# Shaping a minibinder for a Saprospira lipocalin-like protein

The target was a lipocalin-like domain-containing protein from Saprospira, possibly a single domain of it.

Target sequence: MAELRSTHLHQNGKKVWRLQALSTEVYDVDKGGMVTTDLVDFNDSNFTSRFGGYVPVQITFYDNRNFEVLYHTADGPIEGNGRWTKNADHIVLQQNTGDEIELPKAVLAAEDQFHSQYAYLGGNMDIQQLKYRAI

Starting binder, 91 residues: SYTLAELKQYLDDLQAKIEEAASTLPPYYQKMISNFFTGIKNEIFGRIANGKIDEAKFFELAGKAFTFMMKLTEQKKEEVKLMRALFGLDN

Backbone model:
């Protein structure tokens, strides 16, 4: 893992990043407790109904600090846009709607891949790690 | 047998018991309780709508969710109590 720099995000003026994996803890109603799982199918209801409005499946970073995002929600695809900032390893996507997406502890895993590590307290939503790959 | 409205009220009553137990915890925990029970309702009533579970299974799943959340709430209260003891000695 290496330091992720802003130039990695928008190489050649812009770069498109696709969500490859979301590692999470999810409450399993049958077990009555939390299980750790990796989500890789972002059209499936396990993703769209629980994370689709919060976790973009695609992010485009522009060198002028603009971004575009694509969500896969339960009601279909939704696009967003706004301005991004990066302070050390913490990326913030400030959407024009007023909503924020945070990508904390962002690190470069390969030239075309970055990871972000996310932690929530318990409940039915606990995003542990996001893996994005350039396309 | 119970109506859908009675089953929904049962889950609302369980949520209220968790919220009362967590009344001394910060607002972010209260939001987590709400999100958790929203997810539980969506999952369980989705299964009911698809004919996948009966009333006995409903109460089993609701009981498991309640037990999990009560345990988590009591663990969180103990963490807060410990932190106050540590920092209260600095006052």
């Amino acid at each position: 893992m290496a330091e992720l720099r802003s130039t990695h995000l928008h190489q050649n003026g812009k770069k498109v990043w696709r969500l490859q994996a979301l590692s999470t803890e999810v409450y399993d109603v049958d077990k009555g407790g939390m299980v750790t799982t990796d989500l890789v199918d972002f059209n499936d209801s396990n993703f769209t109904s629980r994370f689709g409005g919060y976790v973009p499946v695609q992010i485009t970073f522009y060198d002028n600090r603009n971004f575009e995002v694509l969500y896969h929600t339960a009601d279909g695809p939704i696009e967003g846009n706004g301005r991004w900032t990066k302070n050390a390893d913490h990326i913030v996507l400030q959407q024009n709607t007023g909503d924020e997406i945070e990508l904390p502890k962002a690190v470069l895993a390969a030239e075309d891949q970055f990871h972000s590590q996310y932690a929530y307290l318990g409940g039915n939503m606990d995003i542990q790690q996001l893996k994005y790959r350039a396309i | 047998s119970y109506t859908l409205a009675e089953l929904k009220q049962y889950l609302d009553d369980l949520q209220a018991k968790i919220e009362e137990a967590a009344s001394t915890l910060p607002p972010y925990y209260q939001k987590m309780i709400s999100n958790f029970f929203t997810g539980i309702k969506n999952e369980i009533f989705g299964r009911i709508a698809n004919g996948k579970i009966d009333e006995a299974k409903f109460f089993e799943l609701a009981g498991k969710a309640f037990t999990f959340m009560m345990k988590l709430t009591e663990q969180k209260k103990e963490e807060v109590k410990l932190m106050r003891a540590l920092f209260g000695l600095d006052n």

The starting site comprised target Tyr27 and Met34, both on strands, and the stretch between them. From the binder's second helix, Phe36 and Ile40 rested against target Tyr27, Glu43 met target Val29, and Arg47 formed a salt bridge with target Asp30. The third helix contributed Lys64, Ala65 and Phe68.

Binding was never measured; every structure and outcome here came from a predictive model. Each step made three swaps in the parent sequence, meaning the best design up to that point. Residues belong to the binder unless labelled as the target's.

## Step 1

With Lys64 to Glu, Ala65 to Ile and Phe68 to Met, predicted affinity fell, and the parent sequence was kept. Lys64 had hydrogen-bonded to the backbone of target Asp30, while Ala65 and Phe68 lay against target Tyr27. The variant could not be placed reliably. An acid near target Asp30, or a branched side chain crowding the tyrosine, may have been responsible.

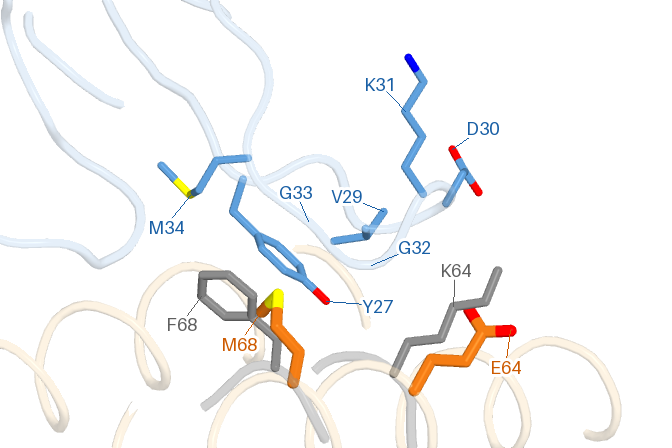
Phe68 to Met and Lys64 to Glu on the parent pose near target Tyr27, Asp30 and Met34, with old side chains gray, new ones orange and target residues blue. Each close-up shows one of several predicted models, with close polar atoms joined by dashes; the text follows the consensus of the predictions, so the two can differ.

## Step 2

Asn35 to Asp, Lys64 to Ser and Phe68 to Leu were predicted to disfavor complex formation strongly. No dependable pose emerged. Asn35 had only grazed target Asn124, but Phe68 had covered target Tyr27, Gly33 and Met34. Leucine lacks that broad aromatic face, and serine probably could not match lysine's reach.

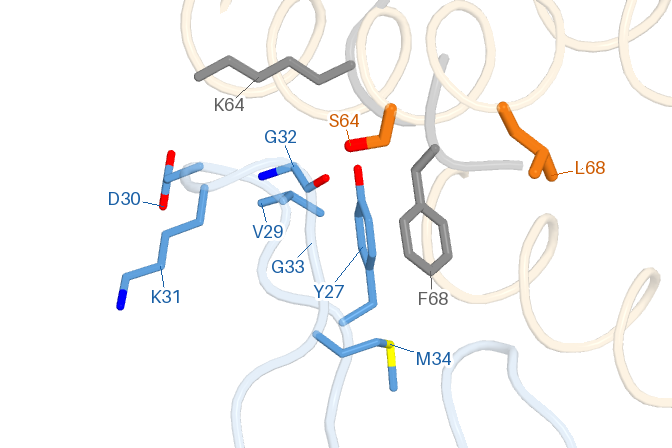
Lys64 to Ser and Phe68 to Leu on the parent pose, beside target Tyr27, Asp30 and Met34.

## Step 3

For this binder, Phe36 to Ser, Leu61 to Phe and Phe68 to Tyr were modelled as roughly binding-neutral and were not adopted. The binder sat differently: Ser36 made no lasting contact, Phe61 pressed on target Val29 and Asp30, which leucine had only brushed, and Tyr68 still met target Tyr27 and Met34. Gains and losses may have cancelled.

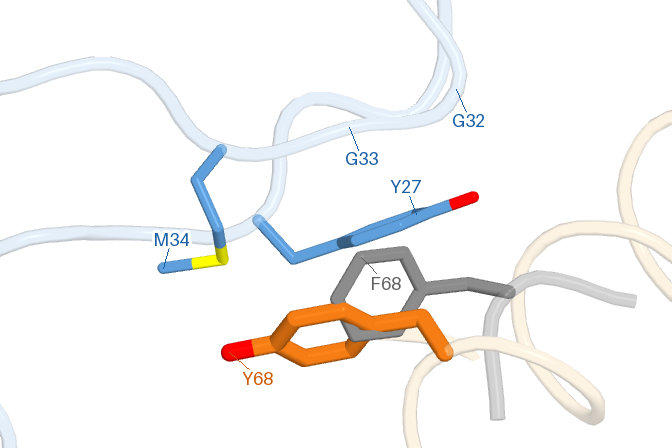
Phe68 to Tyr beside target Tyr27, Gly33 and Met34.

## Step 4

The variant with Leu61 to Tyr, Lys64 to Arg and Ala65 to Leu was compared with the parent sequence, and its predicted binding was worse. Its placement was uncertain. Ala65 had sat close enough to hydrogen-bond to target Tyr27 through its own backbone, so leucine, along with two enlarged neighbors, may have held the helix too far away.

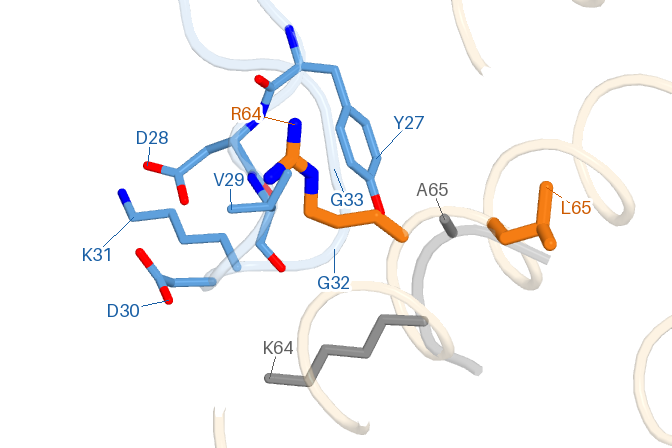
Lys64 to Arg and Ala65 to Leu on the parent pose, near target Tyr27, Asp30 and Gly32.

## Step 5

Per the model, Gly39 to Leu, Ile40 to Val and Arg47 to Ala greatly impaired recognition of the target, leaving no trustworthy pose. Alanine could not supply the salt bridge to target Asp30, valine offered target Tyr27 less surface, and leucine added bulk where glycine had skimmed target Asn124. Any of these could have contributed.

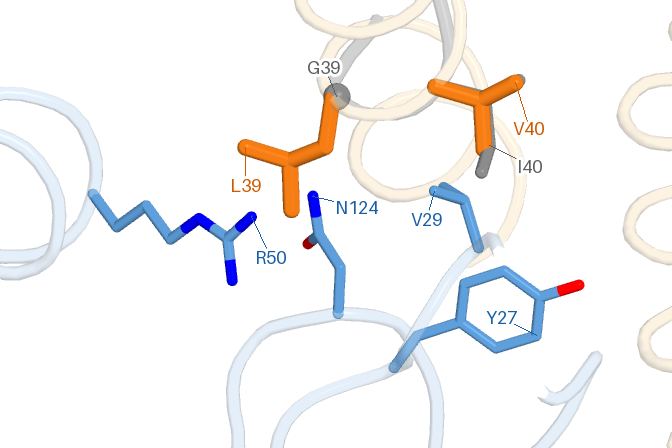
Ile40 to Val and Gly39 to Leu on the parent pose, near target Tyr27, Val29 and Asn124.

## Step 6

With Glu43 to Gln, Leu61 to Lys and Ala65 to Asp, computed binding strength was far below that of the parent sequence. The model found no convincing arrangement. The old side chains had bordered target Val29 or Tyr27, and burying new charges against those largely nonpolar groups would probably be costly.

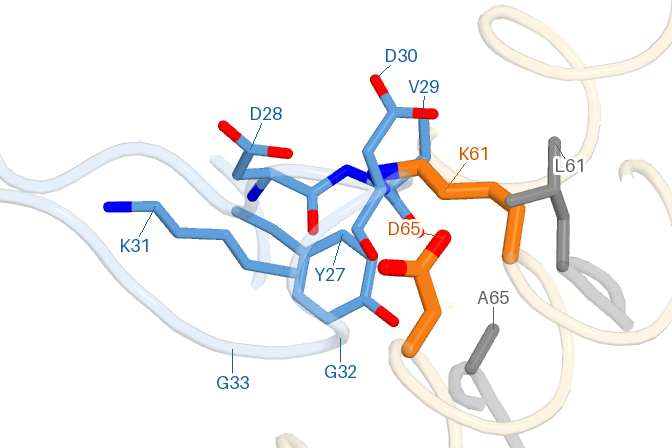
Ala65 to Asp and Leu61 to Lys on the parent pose, beside target Tyr27, Val29 and Asp30.

## Step 7

As a result of Met32 to Phe, Thr38 to Ser and Lys76 to Ile, predicted affinity rose sharply, and this variant became the parent sequence.

Met32 and Lys76 had scarcely reached the target, around its Leu121. In a shifted pose, Phe32 nestled against target Tyr118 and Ile127, and Ile76 joined it on the same tyrosine. The unchanged Tyr28 gained contacts with target Pro104, Lys105 and Tyr118, while Ser38 merely brushed target Asn124. A rigid ring and a hydrocarbon replacing a charge plausibly suited this second hydrophobic patch, though no swap was tested alone.

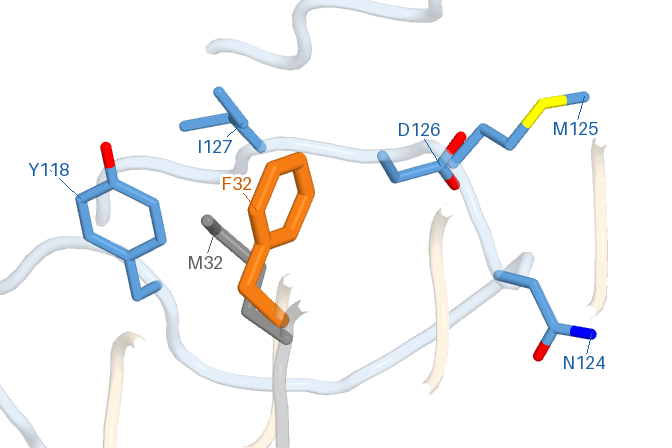
Met32 to Phe near target Tyr118 and Ile127, with the old binder laid onto the new pose.

## Step 8

Lys31 to Arg, Phe36 to Tyr and Leu61 to Phe were predicted to favor complex formation strongly, and all three entered the parent sequence.

Arg31 preserved the salt bridge to target Glu102. Tyr36 kept the ring contacts with target Tyr27 and Met125, added hydrogen bonds to their backbones, and reached target Asp126 and Ile127. Phe61 covered target Asp30 as well as Val29. Elsewhere, Tyr28 exchanged packing against target Lys105 and Tyr118 for target His90 and Glu102 and a hydrogen bond to the backbone of target Tyr118, while Lys64 lost its hydrogen bond. The benefit may have been spread across these changes.

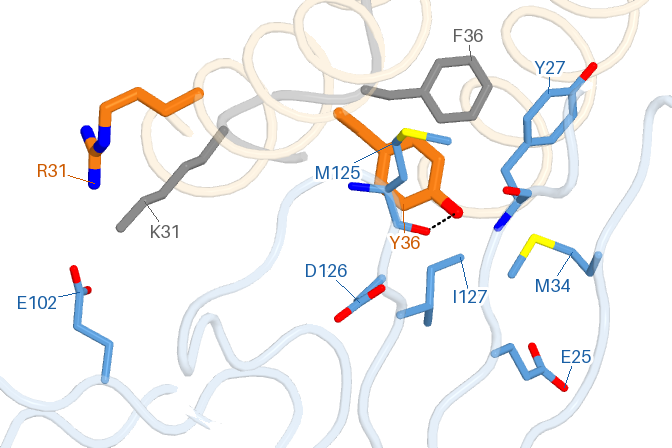
Phe36 to Tyr and Lys31 to Arg among target Tyr27, Glu102, Met125 and Ile127.

## Step 9

For this binder, Tyr28 to His, Ile40 to Met and Ala65 to Tyr severely hindered modelled binding, and the pose became uncertain. Tyr28 had hydrogen-bonded to the backbones of target Tyr118 and Tyr120, which the shorter histidine might not reach. Around target Tyr27, methionine brought flexibility, and tyrosine may have overfilled alanine's space.

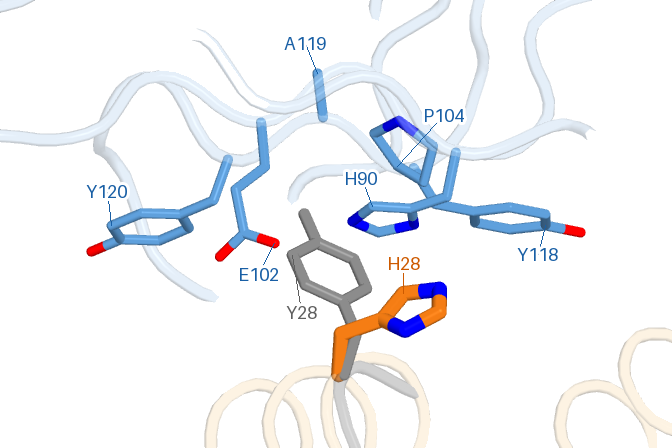
Tyr28 to His on the parent pose, among target His90, Pro104, Tyr118 and Tyr120.

## Step 10

Set against the parent sequence, the variant with Arg47 to Trp, Ala65 to Asn and Gln75 to Phe was predicted to bind far worse. It had no reliable placement. Tryptophan could not replace arginine's charge opposite target Asp30, and asparagine may have crowded target Tyr27. Gln75 had had little to lose, only grazing target Tyr118.

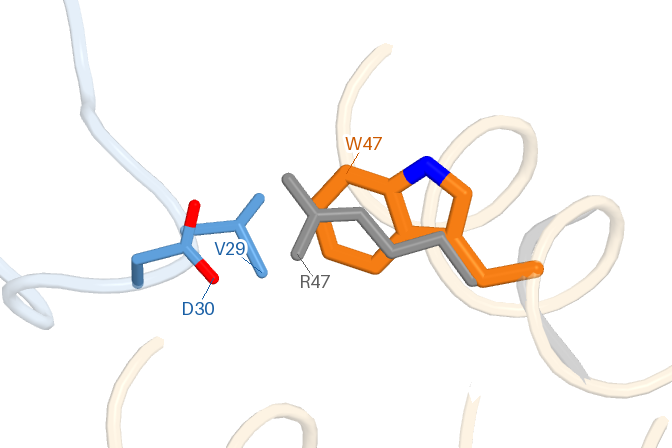
Arg47 to Trp on the parent pose, beside target Val29 and Asp30.

## Step 11

Per the model, Tyr36 to Phe, Phe61 to Leu and Phe87 to Asp left recognition about intact, and the parent sequence stayed. Phe36 retained the ring packing without the hydrogen bonds, and Leu61 touched only target Val29. Residue 87 left target Glu3 for a salt bridge with target Lys86, which also paired with the binder's Asp90. Either the Tyr36 hydroxyl was dispensable or the new contacts may have offset its loss.

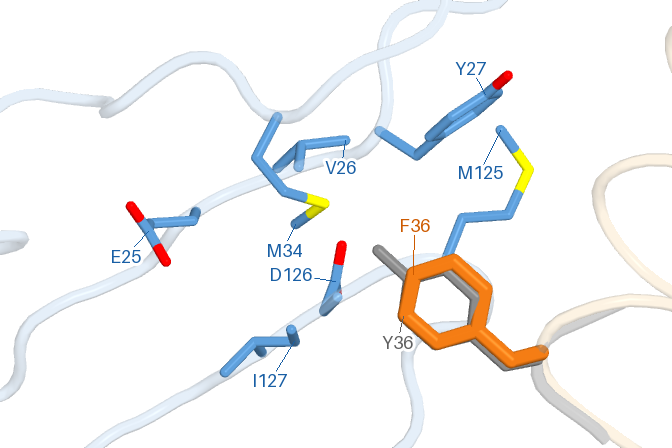
Tyr36 to Phe among target Tyr27, Met34, Met125 and Ile127.

## Step 12

With Tyr28 to Trp, Ile40 to Thr and Arg47 to Phe, expected binding strength was much lower than for the parent sequence. No clear pose was found. Tryptophan may have fitted poorly among target His90, Glu102 and Pro104. Threonine put a polar group where isoleucine had met target Tyr27 and Met125, and phenylalanine removed the charge facing target Asp30.

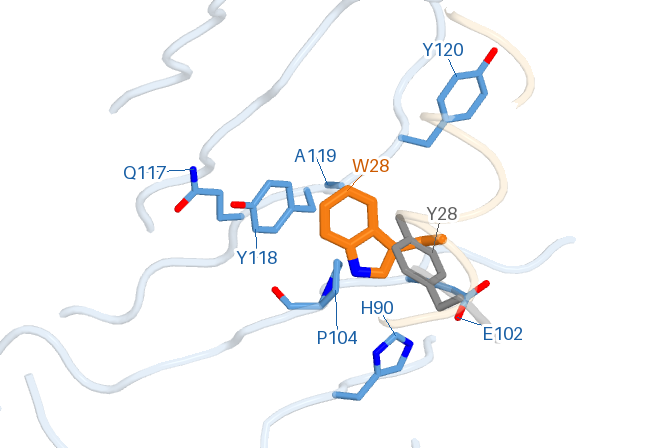
Tyr28 to Trp on the parent pose, among target His90, Glu102, Pro104 and Tyr118.

## Step 13

As a result of Asn35 to Glu, Leu72 to Ala and Glu79 to Tyr, predicted affinity dropped steeply. Glu79 had formed a salt bridge with target Lys105 and a hydrogen bond with target Tyr118; in a different pose, Tyr79 leaned on target His90 instead. Ala72 still reached target Ile127, and Glu35 held no contact. Losing the acid's two polar links was one plausible cause.

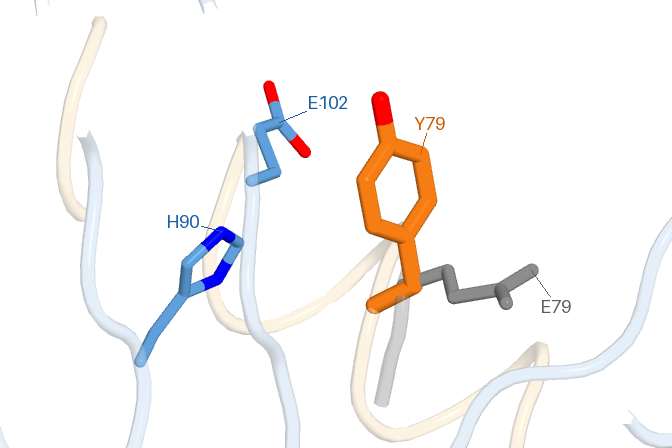
Glu79 to Tyr near target His90 and Glu102, with the old binder laid onto the new pose.

## Step 14

Tyr36 to Val, Glu43 to Tyr and Ile76 to Ser were computed to disfavor complex formation heavily, with no credible pose. Both hydrophobic patches may have suffered: valine was likely too short to span target Tyr27 and Ile127, and serine offered target Tyr118 little nonpolar surface. Tyr43 also added bulk beside target Val29.

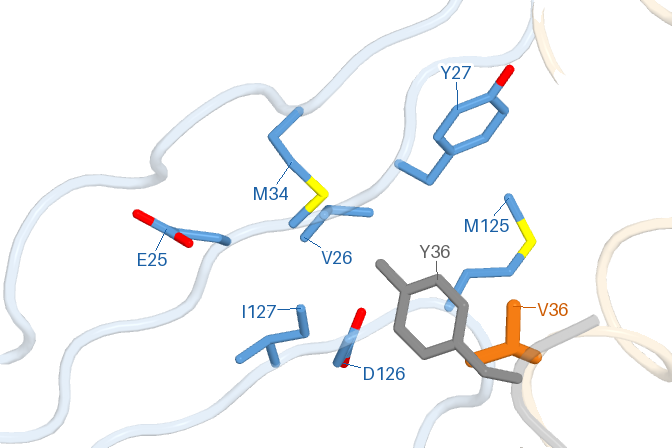
Tyr36 to Val on the parent pose, near target Tyr27, Met125 and Ile127.

## Step 15

For this binder, Tyr28 to Ser, Phe32 to Met and Ile40 to Phe greatly hindered predicted binding. The model could not settle on a placement. The swaps removed two rings that had engaged target Tyr118 and its surroundings, and added one beside target Tyr27, where room may have been limited.

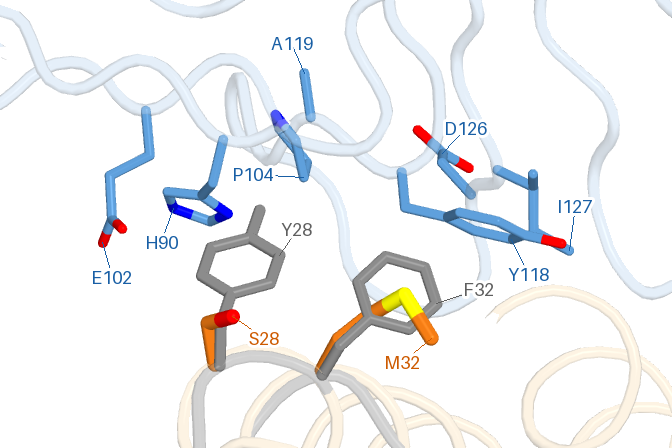
Phe32 to Met and Tyr28 to Ser on the parent pose, near target Pro104, Tyr118 and Ile127.

## Step 16

The variant with Tyr36 to Leu, Phe61 to Leu and Ile76 to Lys was weighed against the parent sequence, and its modelled binding was far worse. Leu36 only skimmed target Asn124 and Asp126. Residues 76 and 79 both let go of target Tyr118, and Leu72 left target Ile127. Since Leu61 had been tolerated in step 11, the other two swaps were the likelier causes.

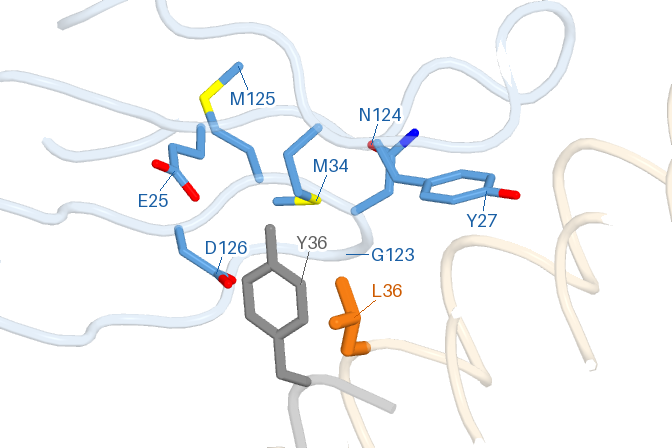
Tyr36 to Leu near target Tyr27, Asn124, Met125 and Asp126.

## Step 17

Per the model, Ile40 to Ala, Gln75 to Glu and Leu86 to Lys badly impaired recognition. Ala40 kept target Tyr27 but lost target Met125, and the other two positions gave up faint contacts. The binder shifted, taking Tyr28 off target His90, Glu102 and Pro104. Isoleucine's bulk may have helped position the whole helix.

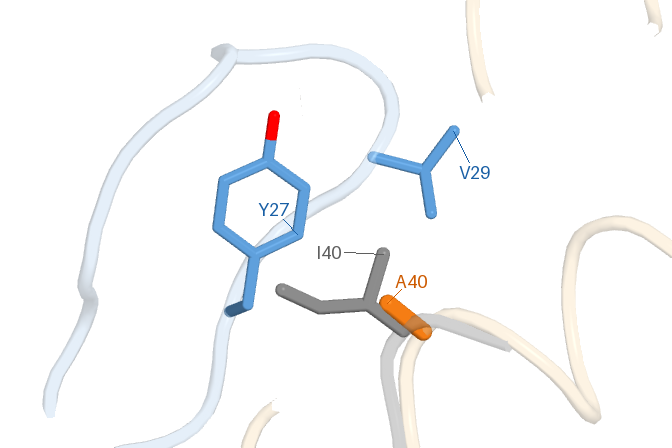
Ile40 to Ala beside target Tyr27 and Val29, with the old binder laid onto the new pose.

## Step 18

With Phe61 to Leu, Arg84 to Glu and Phe87 to Asp, predicted binding strength was lower than for the parent sequence. Leu61 lost target Asp30, Asp87 lay near the likewise negative target Glu3, and Glu79 and Met83 lost links to target Lys105. Repulsion may have contributed, yet step 11 had tolerated Leu61 and Asp87 alongside Phe36. Residue 84 made no stable contact in either form, so the contacts did not explain its part.

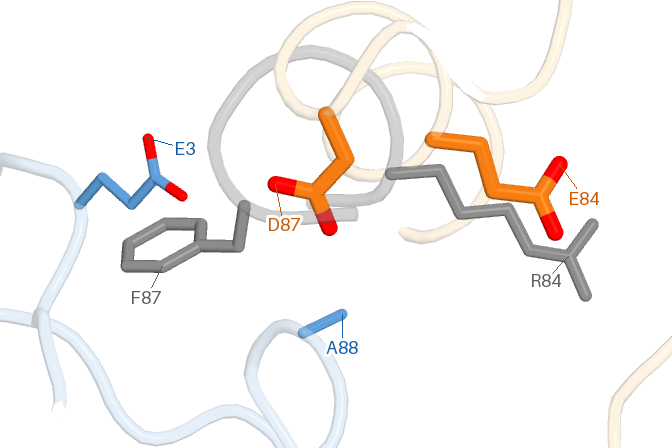
Phe87 to Asp and Arg84 to Glu with target Glu3 and Ala88, the old binder laid onto the new pose.

## What the predictions favored

The best design came from step 8 and also carried the swaps of step 7. It was predicted to bind far better than the start, with a confidently modelled interface.

Final sequence: SYTLAELKQYLDDLQAKIEEAASTLPPYYQRFISNYFSGIKNEIFGRIANGKIDEAKFFEFAGKAFTFMMKLTEQIKEEVKLMRALFGLDN

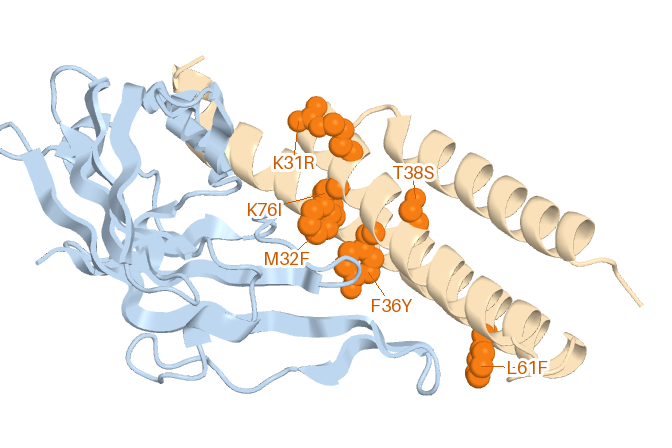
The final complex, with the target pale blue, the binder pale orange and side chains that differ from the start as orange spheres.

The predictions favored covering two hydrophobic patches. Around target Tyr27, that meant Ile40, a small Ala65 and aromatic rings at 36 and 68. Tyr or Phe served at 36, whereas Ser was tolerated only in an earlier, different pose. Around target Tyr118 and Ile127, it meant aromatic Phe32 and aliphatic Ile76, with Tyr28 hydrogen-bonding to the target backbone. Complementary charges bordered these patches: Arg31, Arg47 and Glu79 faced target Glu102, Asp30 and Lys105, respectively. Position 61 accepted Phe or Leu.

Because swaps came in threes, advice on any single position remained an inference. Still, the predictions argued against enlarging Ala65, replacing Tyr28 or Ile40, removing the rings at 32, 36 or 68, making position 76 polar, or giving up the charges at 47 and 79.